Mutations in a minibinder against a Pseudomonadota acetyltransferase

A tyrosine in a surface loop marked the site studied on this Pseudomonadota acetyltransferase, where nonpolar side chains lay among charged and polar ones. All structures and changes in binding described here were computed, and none was measured.

Target sequence: MTRICHGAVIQGPVVIGANCLIGNYAFIRPGTIISNGVKIGFATEIKNAVIEAEATIGPQCFIADSVVANQAYLGAQVRTSNHRLDEQPVSVRTPEGIIATGCDKLGCYIGQRSRLGVQVIILPGRIISPNTQLGPRVIVERNLPAGTYSLRQELIRTGD

Starting 64-residue binder: MSEFDKSDAEKRKKQAEEILKQLEEMKGDMDEEDKKSLETLLKMSLYIFLNQGGDDDDDDDDDN

The two are predicted to dock like this:
Amino acid sequence: MTRICHGAVIQGPVVIGANCLIGNYAFIRPGTIISNGVKIGFATEIKNAVIEAEATIGPQCFIADSVVANQAYLGAQVRTSNHRLDEQPVSVRTPEGIIATGCDKLGCYIGQRSRLGVQVIILPGRIISPNTQLGPRVIVERNLPAGTYSLRQELIRTGD
Amino acid sequence: MSEFDKSDAEKRKKQAEEILKQLEEMKGDMDEEDKKSLETLLKMSLYIFLNQGGDDDDDDDDDN
Repeated sequence: MTRICHGAVIQGPVVIGANCLIGNYAFIRPGTIISNGVKIGFATEIKNAVIEAEATIGPQCFIADSVVANQAYLGAQVRTSNHRLDEQPVSVRTPEGIIATGCDKLGCYIGQRSRLGVQVIILPGRIISPNTQLGPRVIVERNLPAGTYSLRQELIRTGD
Repeated sequence: MSEFDKSDAEKRKKQAEEILKQLEEMKGDMDEEDKKSLETLLKMSLYIFLNQGGDDDDDDDDDN
């Protein structure tokens, strides 16, 4: 039983599987395939993307030209970038070399069971390995092998 | 290979094939650039899964 909440907008072609929750005011744009058991948070925008089974996407995300694999968890305000600022086509680095995709727009691959903290940003063409955890505000600027990644923060109290 | 690893690989392959079939059914209504990017990502996911599902680095055989 799939539930599409109030205010959600779906612009086809789109495929939505069974037992999904499409949150209030989510915007599902053309080319999107949402597999079974997926949860999409409030006001999240998804465009030309494959969201595989049992994945959870938090509120206010932007997921474009990307694959989110099975059971991945994306926190609030995760944003994919799908276009290079220098306007060159997107390349993808693999263990065997660089693939020149010829695509002007290409987001990322987020491996299965990975968990991304709030406000993670992923640059075009990056691959996040399965079973990977990212803390808040990590900017993914290269492919990430499996592991746990976080930012170090120093809070400096100023004033007397 | 463990039975768990082999079963997981087969599930991923079956899912990718099903998604590619759904993409083919949608192509008539999609922008050609969007089709290309999705096909690229799906091919990448198959490559990544086949090389990443098991031990994908070669450091334990060569460098250790």

Each mutant was made from the working design, the best binder up to that point, and compared with it. Mutated positions always belong to the binder, and the residues they contact belong to the target.

(1) L41F and F49L changed the binder's second helix. Neither original residue had assignable contacts, because the starting design could not be placed reliably on the target. The mutant scored level with the start and was not kept. F41 lay against a largely nonpolar target patch including V92, L106, C108, Y109 and I127, and L49 met G102, but these contacts brought no predicted gain.

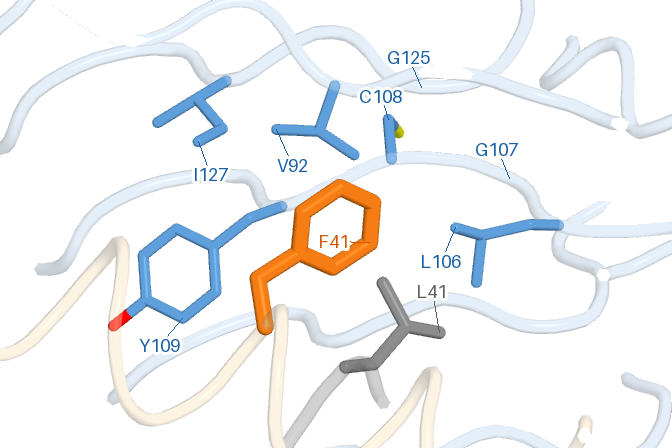
L41F near target V92, L106, C108 and Y109, with the old side chain in gray, the new one in orange and target residues in blue. Throughout, dashed lines are the polar contacts of just the one model drawn; the text follows the consensus of the predictions, so the two can differ.

(2) S37K replaced a serine in the second helix of the still unplaced starting design. It was computed to be favorable, and this mutant became the working design. K37 formed a salt bridge with target D65, hydrogen-bonded to the K105 backbone and packed against C103 and L106. These interactions probably anchored the helix, outweighing the like charge of target K47 nearby.

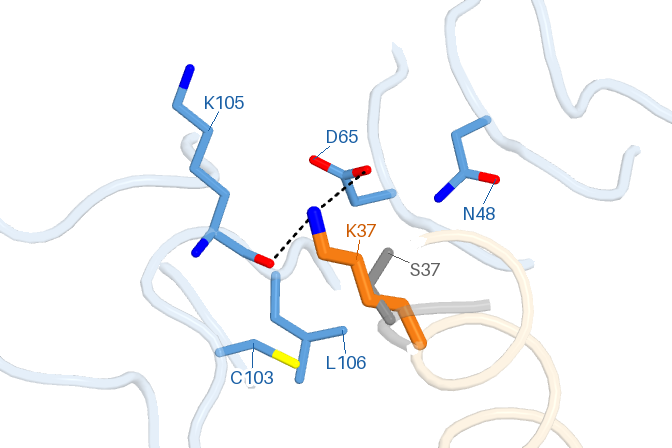
S37K with target D65, C103, K105 and L106.

(3) T40I and Y47M altered the same helix, where T40 had no persistent contact and Y47 only grazed target E96. The pair scored above the working design, and both were carried forward. I40 rested on target T101 and M47 on T94. Added nonpolar contact with these threonines may have helped, though neither mutation was tested alone.

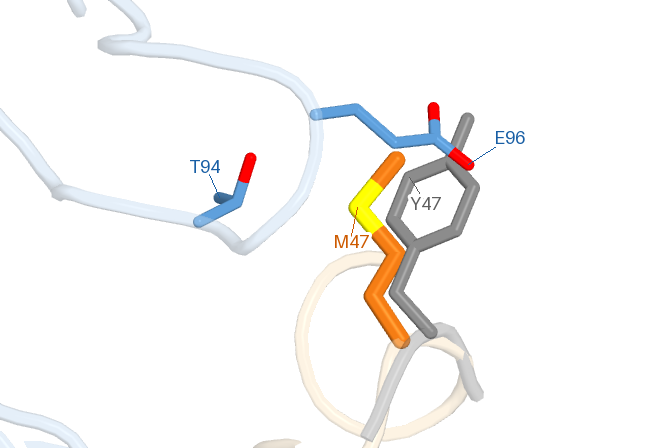
Y47M with target T94 and E96.

(4) D29Q changed a loop residue lying against target P13, while L38S shortened a second-helix leucine that covered N48, A49 and V50. Together they were computed to be unfavorable. Q29 still met P13, but S38 made only a hydrogen bond to N48. The binder shifted, and its L42 left target V67. Uncovering A49 and V50 was a plausible cost, although Q29 may have contributed.

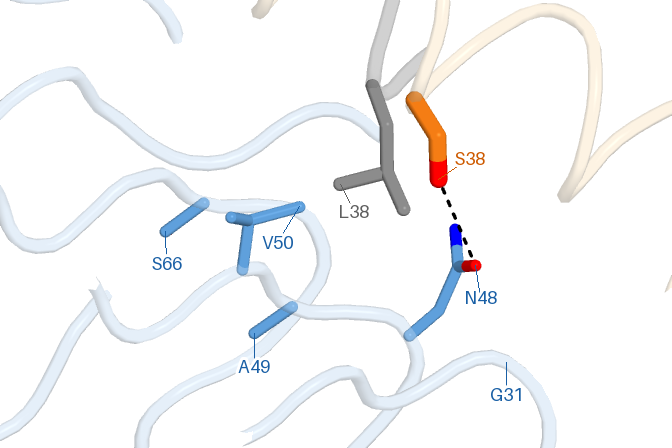
L38S with target N48, A49 and V50.

(5) R12Y removed a first-helix arginine that formed a salt bridge with target E52. This mutant scored below the working design. Y12 found no lasting partner, suggesting that a neutral ring could not replace the long, positive side chain beside this glutamate.

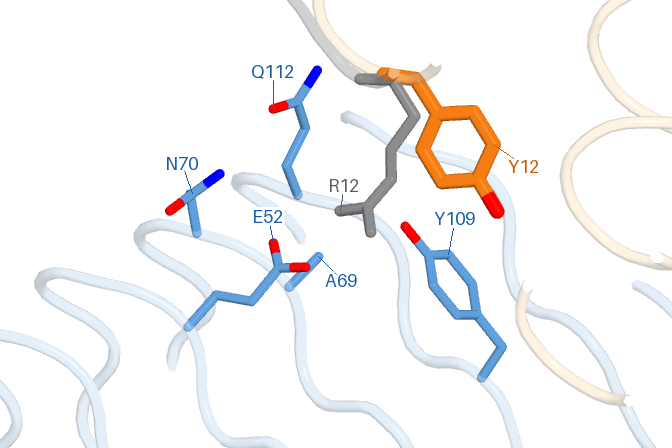
R12Y with target E52, N70 and Y109.

(6) D8N neutralized a first-helix aspartate paired with target R113, and L41K put a charge where leucine had packed against S66, V67, L106 and C108. The combination was computed to be strongly unfavorable, leaving no reliable binding pose. Burying lysine in a nonpolar patch is usually costly, but the loss of the salt bridge could also have mattered.

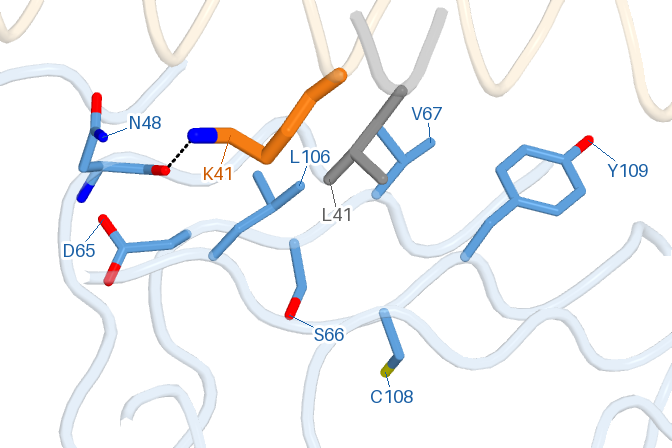
L41K with target S66, V67, L106 and C108.

(7) M26Q replaced a first-helix methionine lying across target P13, V15 and I33. The mutant scored far below the working design and could no longer be placed with confidence. Glutamine is similar in length to methionine, so its polar amide was probably the poor match for this hydrophobic surface.

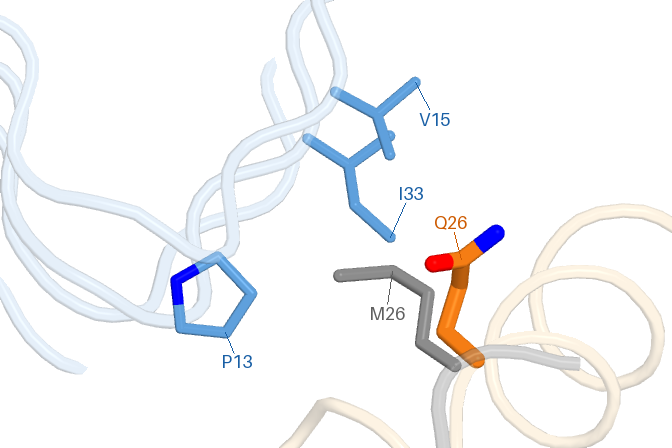
M26Q with target P13, V15 and I33.

(8) Q15E changed a first-helix residue hydrogen-bonded to target N70, and L38K replaced the leucine over N48, A49 and V50. The pair was computed to be favorable and entered the working design. E15 kept the N70 bond, despite lying near negative E52. K38 retained packing on A49 and V50 while hydrogen-bonding to N48 and the G31 backbone, so it plausibly suited both the nonpolar and polar parts of that surface. The binder also shifted, bringing its R12 to target Y109 and Q112 and its I19 to E52.

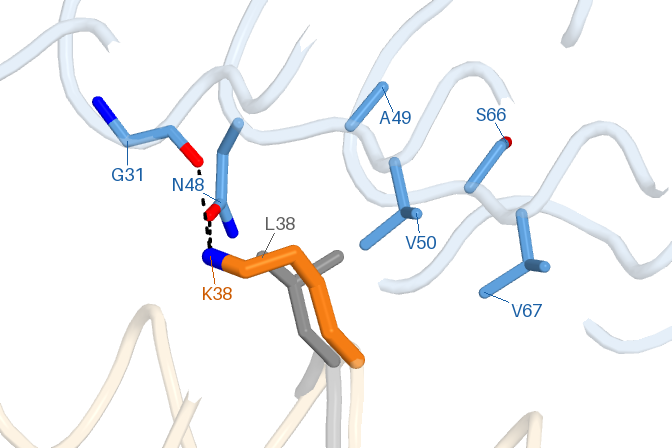
L38K with target G31, N48, A49 and V50.

(9) I19L exchanged one isomer for another in the first helix, where isoleucine packed against target V50 and E52. It scored far below the working design. L19 touched the same residues, but the pose moved, separating binder M26 from target V15 and binder K38 from A49. The different branching may have disturbed how the helices sat, though the local contacts did not explain so large a loss.

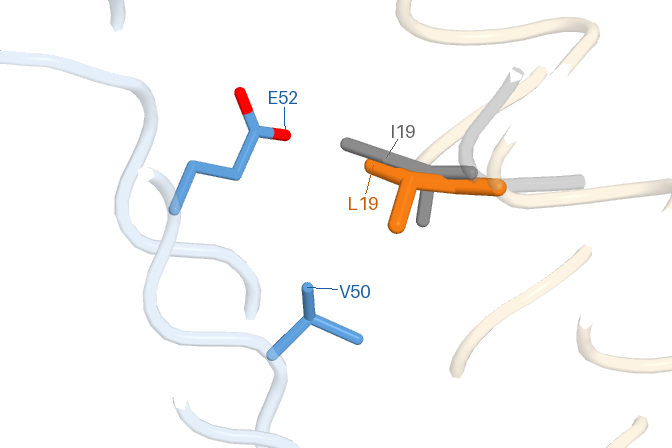
I19L with target V50 and E52.

(10) I19T put a smaller, polar residue at the same contact with V50 and E52. This was computed to be unfavorable. T19 still packed against V50 and hydrogen-bonded to E52. Threonine shares isoleucine's branching next to the backbone, which may explain why it cost less than leucine, but it offered less nonpolar surface than the original.

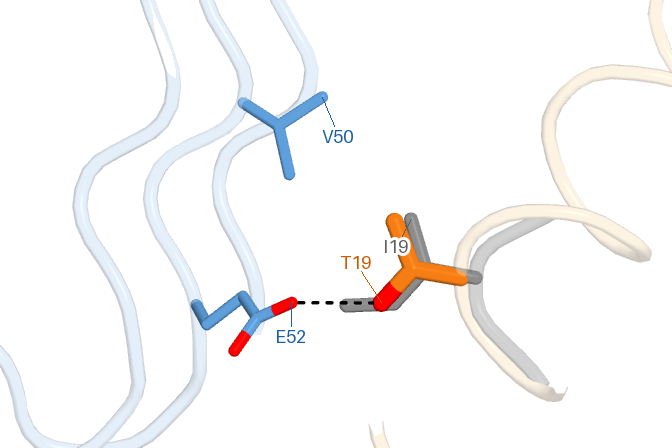
I19T with target V50 and E52.

(11) F49V shrank a second-helix ring that touched target Y109, I127, S129 and P130, while D58A changed a tail residue with no regular partner. The mutant scored about even with the working design and was not adopted. Neither new residue made a steady contact, although binder Q52 gained a hydrogen bond to target S129. The ring's packing thus appeared dispensable or replaceable.

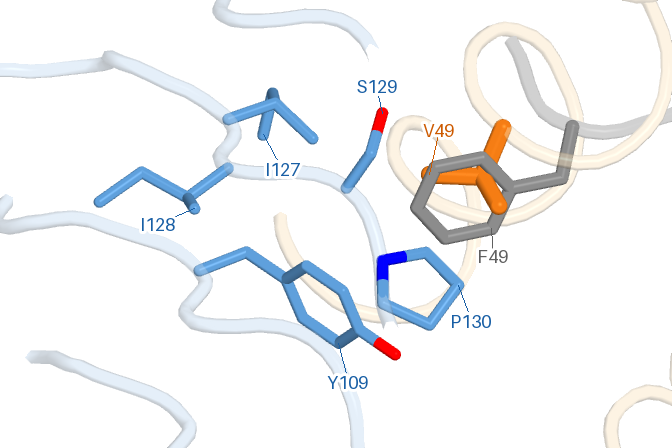
F49V with target Y109, I127, S129 and P130.

(12) K38Y replaced the lysine that engaged target G31, N48, A49 and V50, and S45T enlarged a second-helix serine lying against Y109. The result was computed to be highly unfavorable, with no dependable pose. A rigid ring may not have fitted the lysine's space, or threonine's extra methyl may have crowded Y109; the two could not be separated.

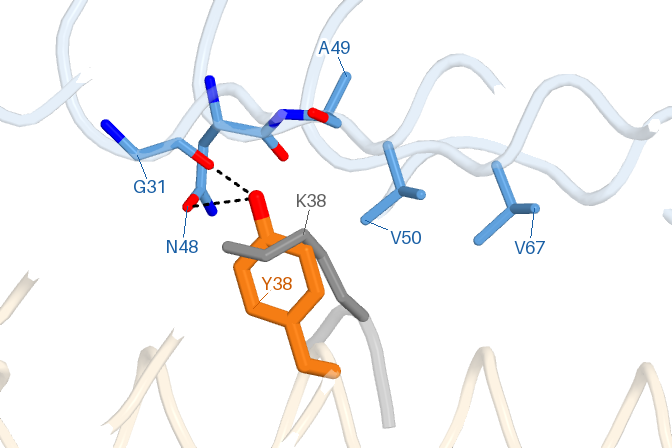
K38Y with target G31, N48, A49 and V50.

(13) K38L restored leucine in place of the lysine bonded to target G31 and N48, alongside D56N at a tail position without stable contacts. This mutant scored below the working design. L38 packed against N48, A49 and V50 but made neither hydrogen bond. Because N56 also stayed clear of the target, the result suggested that lysine had contributed to the gain in mutant 8.

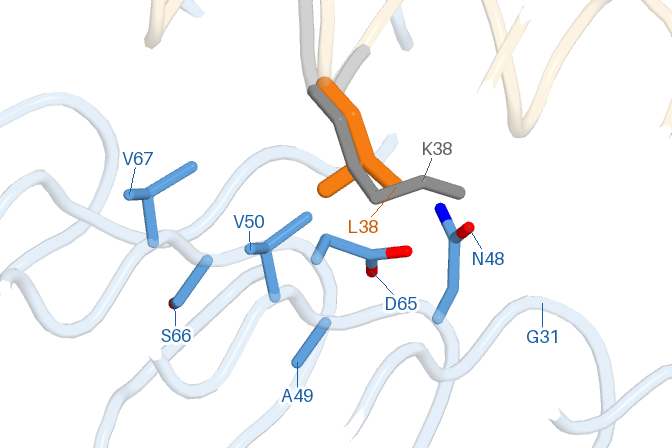
K38L with target G31, N48, A49 and V50.

(14) K27F introduced an aromatic residue in the loop between the helices, where lysine had no consistent target contact. It was computed to be markedly unfavorable. F27 reached target P13, G31 and I33, while binder M30 lost I33 and binder F49 lost Y109 and S129. The ring may have competed with M30 for a surface that was already occupied.

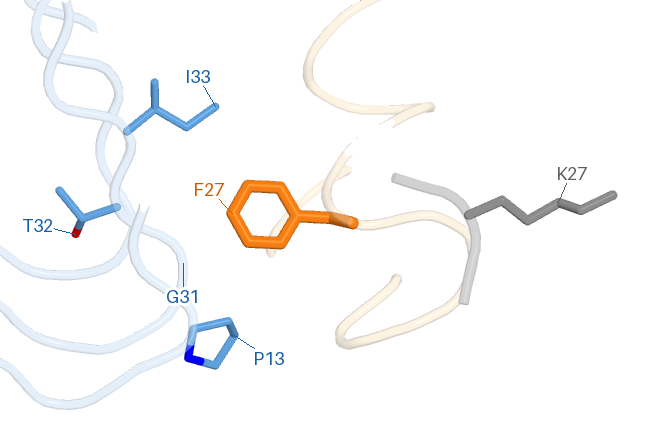
K27F with target P13, G31 and I33, showing the old binder laid onto the new pose.

(15) I40T reverted the isoleucine on target T101, and L41Y enlarged the leucine on S66, V67, L106 and C108. The pair was computed to be roughly neutral and was set aside. T40 lost its contact, whereas Y41 extended to V92 and Y109 and hydrogen-bonded to the G107 backbone. The patch apparently had room for a ring, though gains and losses may have canceled.

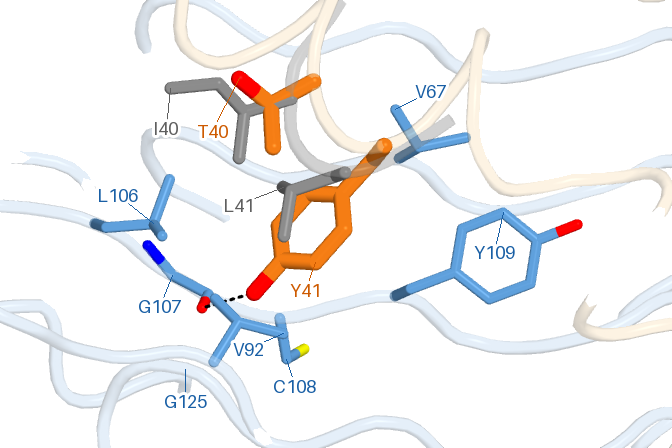
L41Y and I40T, with target V67, V92, L106, G107, C108 and Y109.

(16) L23F enlarged a first-helix leucine resting on target I33, and L41V shortened the leucine over S66, V67, L106 and C108. The mutant scored on a par with the working design, which was retained. F23 only brushed I33, and V41 kept V67 and L106. In a shifted pose, binder R12 lost its salt bridge to target E52 but hydrogen-bonded to Q112, so rearrangement may have compensated for the reduced packing.

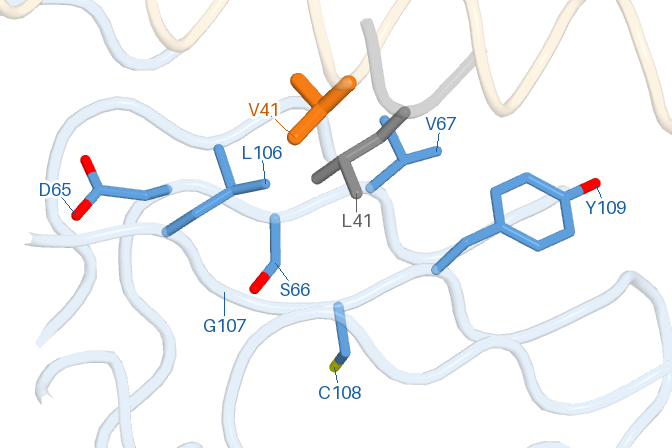
L41V with target S66, V67, L106 and C108.

(17) K37A removed the lysine linked to target D65 and the K105 backbone, while M44W enlarged a second-helix methionine touching V92 and I99. The mutant scored far below the working design. A37 scarcely reached its neighbors, and W44 lay against V92, L106, C108, Y109 and G125. The binder moved, and its L41 lost target C108. Removal of the lysine anchor, crowding by tryptophan, or both could have been responsible.

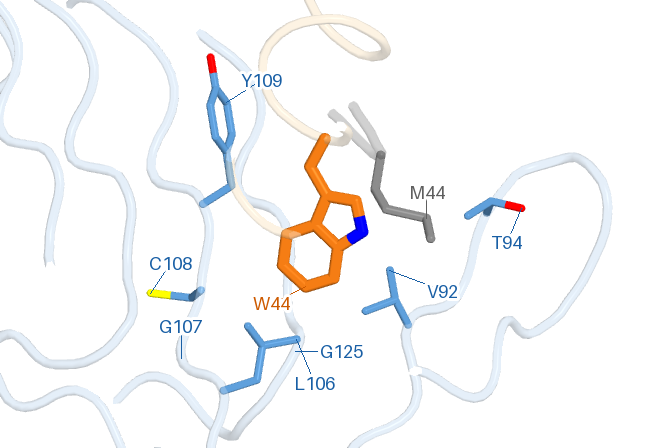
M44W with target V92, L106, C108 and Y109.

(18) L23V shortened the leucine on target I33. This was computed to be strongly unfavorable. V23 hardly reached I33, and binder D8 lost its salt bridge to target R113. Both losses had also occurred separately in roughly neutral mutants, so contacts alone did not explain the drop. Valine may have supported the helix or the binder's core less well than leucine or phenylalanine.

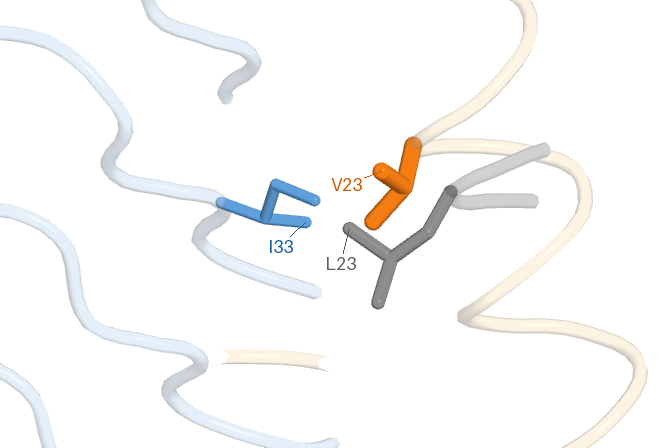
L23V with target I33.

The best design overall was mutant 8, carrying Q15E, S37K, L38K, T40I and Y47M. It scored far above the start in predicted binding and had a confidently modelled interface.

Final sequence: MSEFDKSDAEKRKKEAEEILKQLEEMKGDMDEEDKKKKEILLKMSLMIFLNQGGDDDDDDDDDN

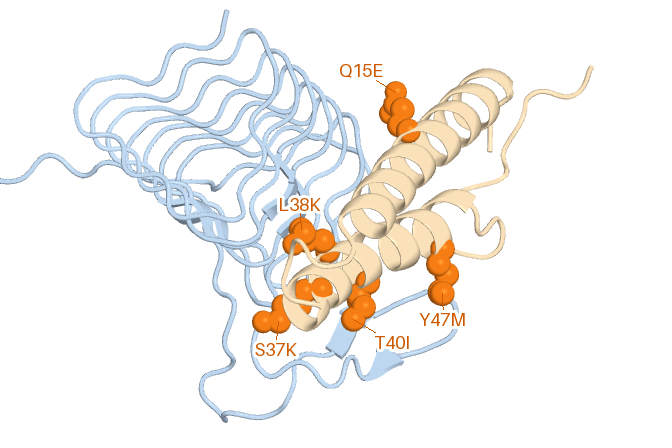
The final complex, with the target in pale blue, the binder in pale orange and side chains that differ from the start as orange spheres.

The predictions favored a binder with two lysines on its second helix: K37 reaching target D65 and the K105 backbone, and K38 covering A49 and V50 while bonding to G31 and N48. Further along, they favored an uncharged, largely hydrophobic residue at 41 for the target's V67 and L106, with some freedom in size. Binder I40, M44 and M47 added packing on target T101, V92 and T94, although their separate contributions were not established.

On the first helix, the predictions favored arginine at 12 for target E52, isoleucine at 19 against V50, a large nonpolar residue at 23, and methionine at 26 near V15. Binder D8 and E15 supplied polar contacts to target R113 and N70. The single changes to avoid were tyrosine at 12, leucine or threonine at 19, valine at 23, glutamine at 26 and phenylalanine at 27. Lysine at 41, serine or tyrosine at 38, and tryptophan at 44 were suspect, but were tested only in pairs. More contact did not reliably improve predicted binding, particularly when other side chains lost their partners.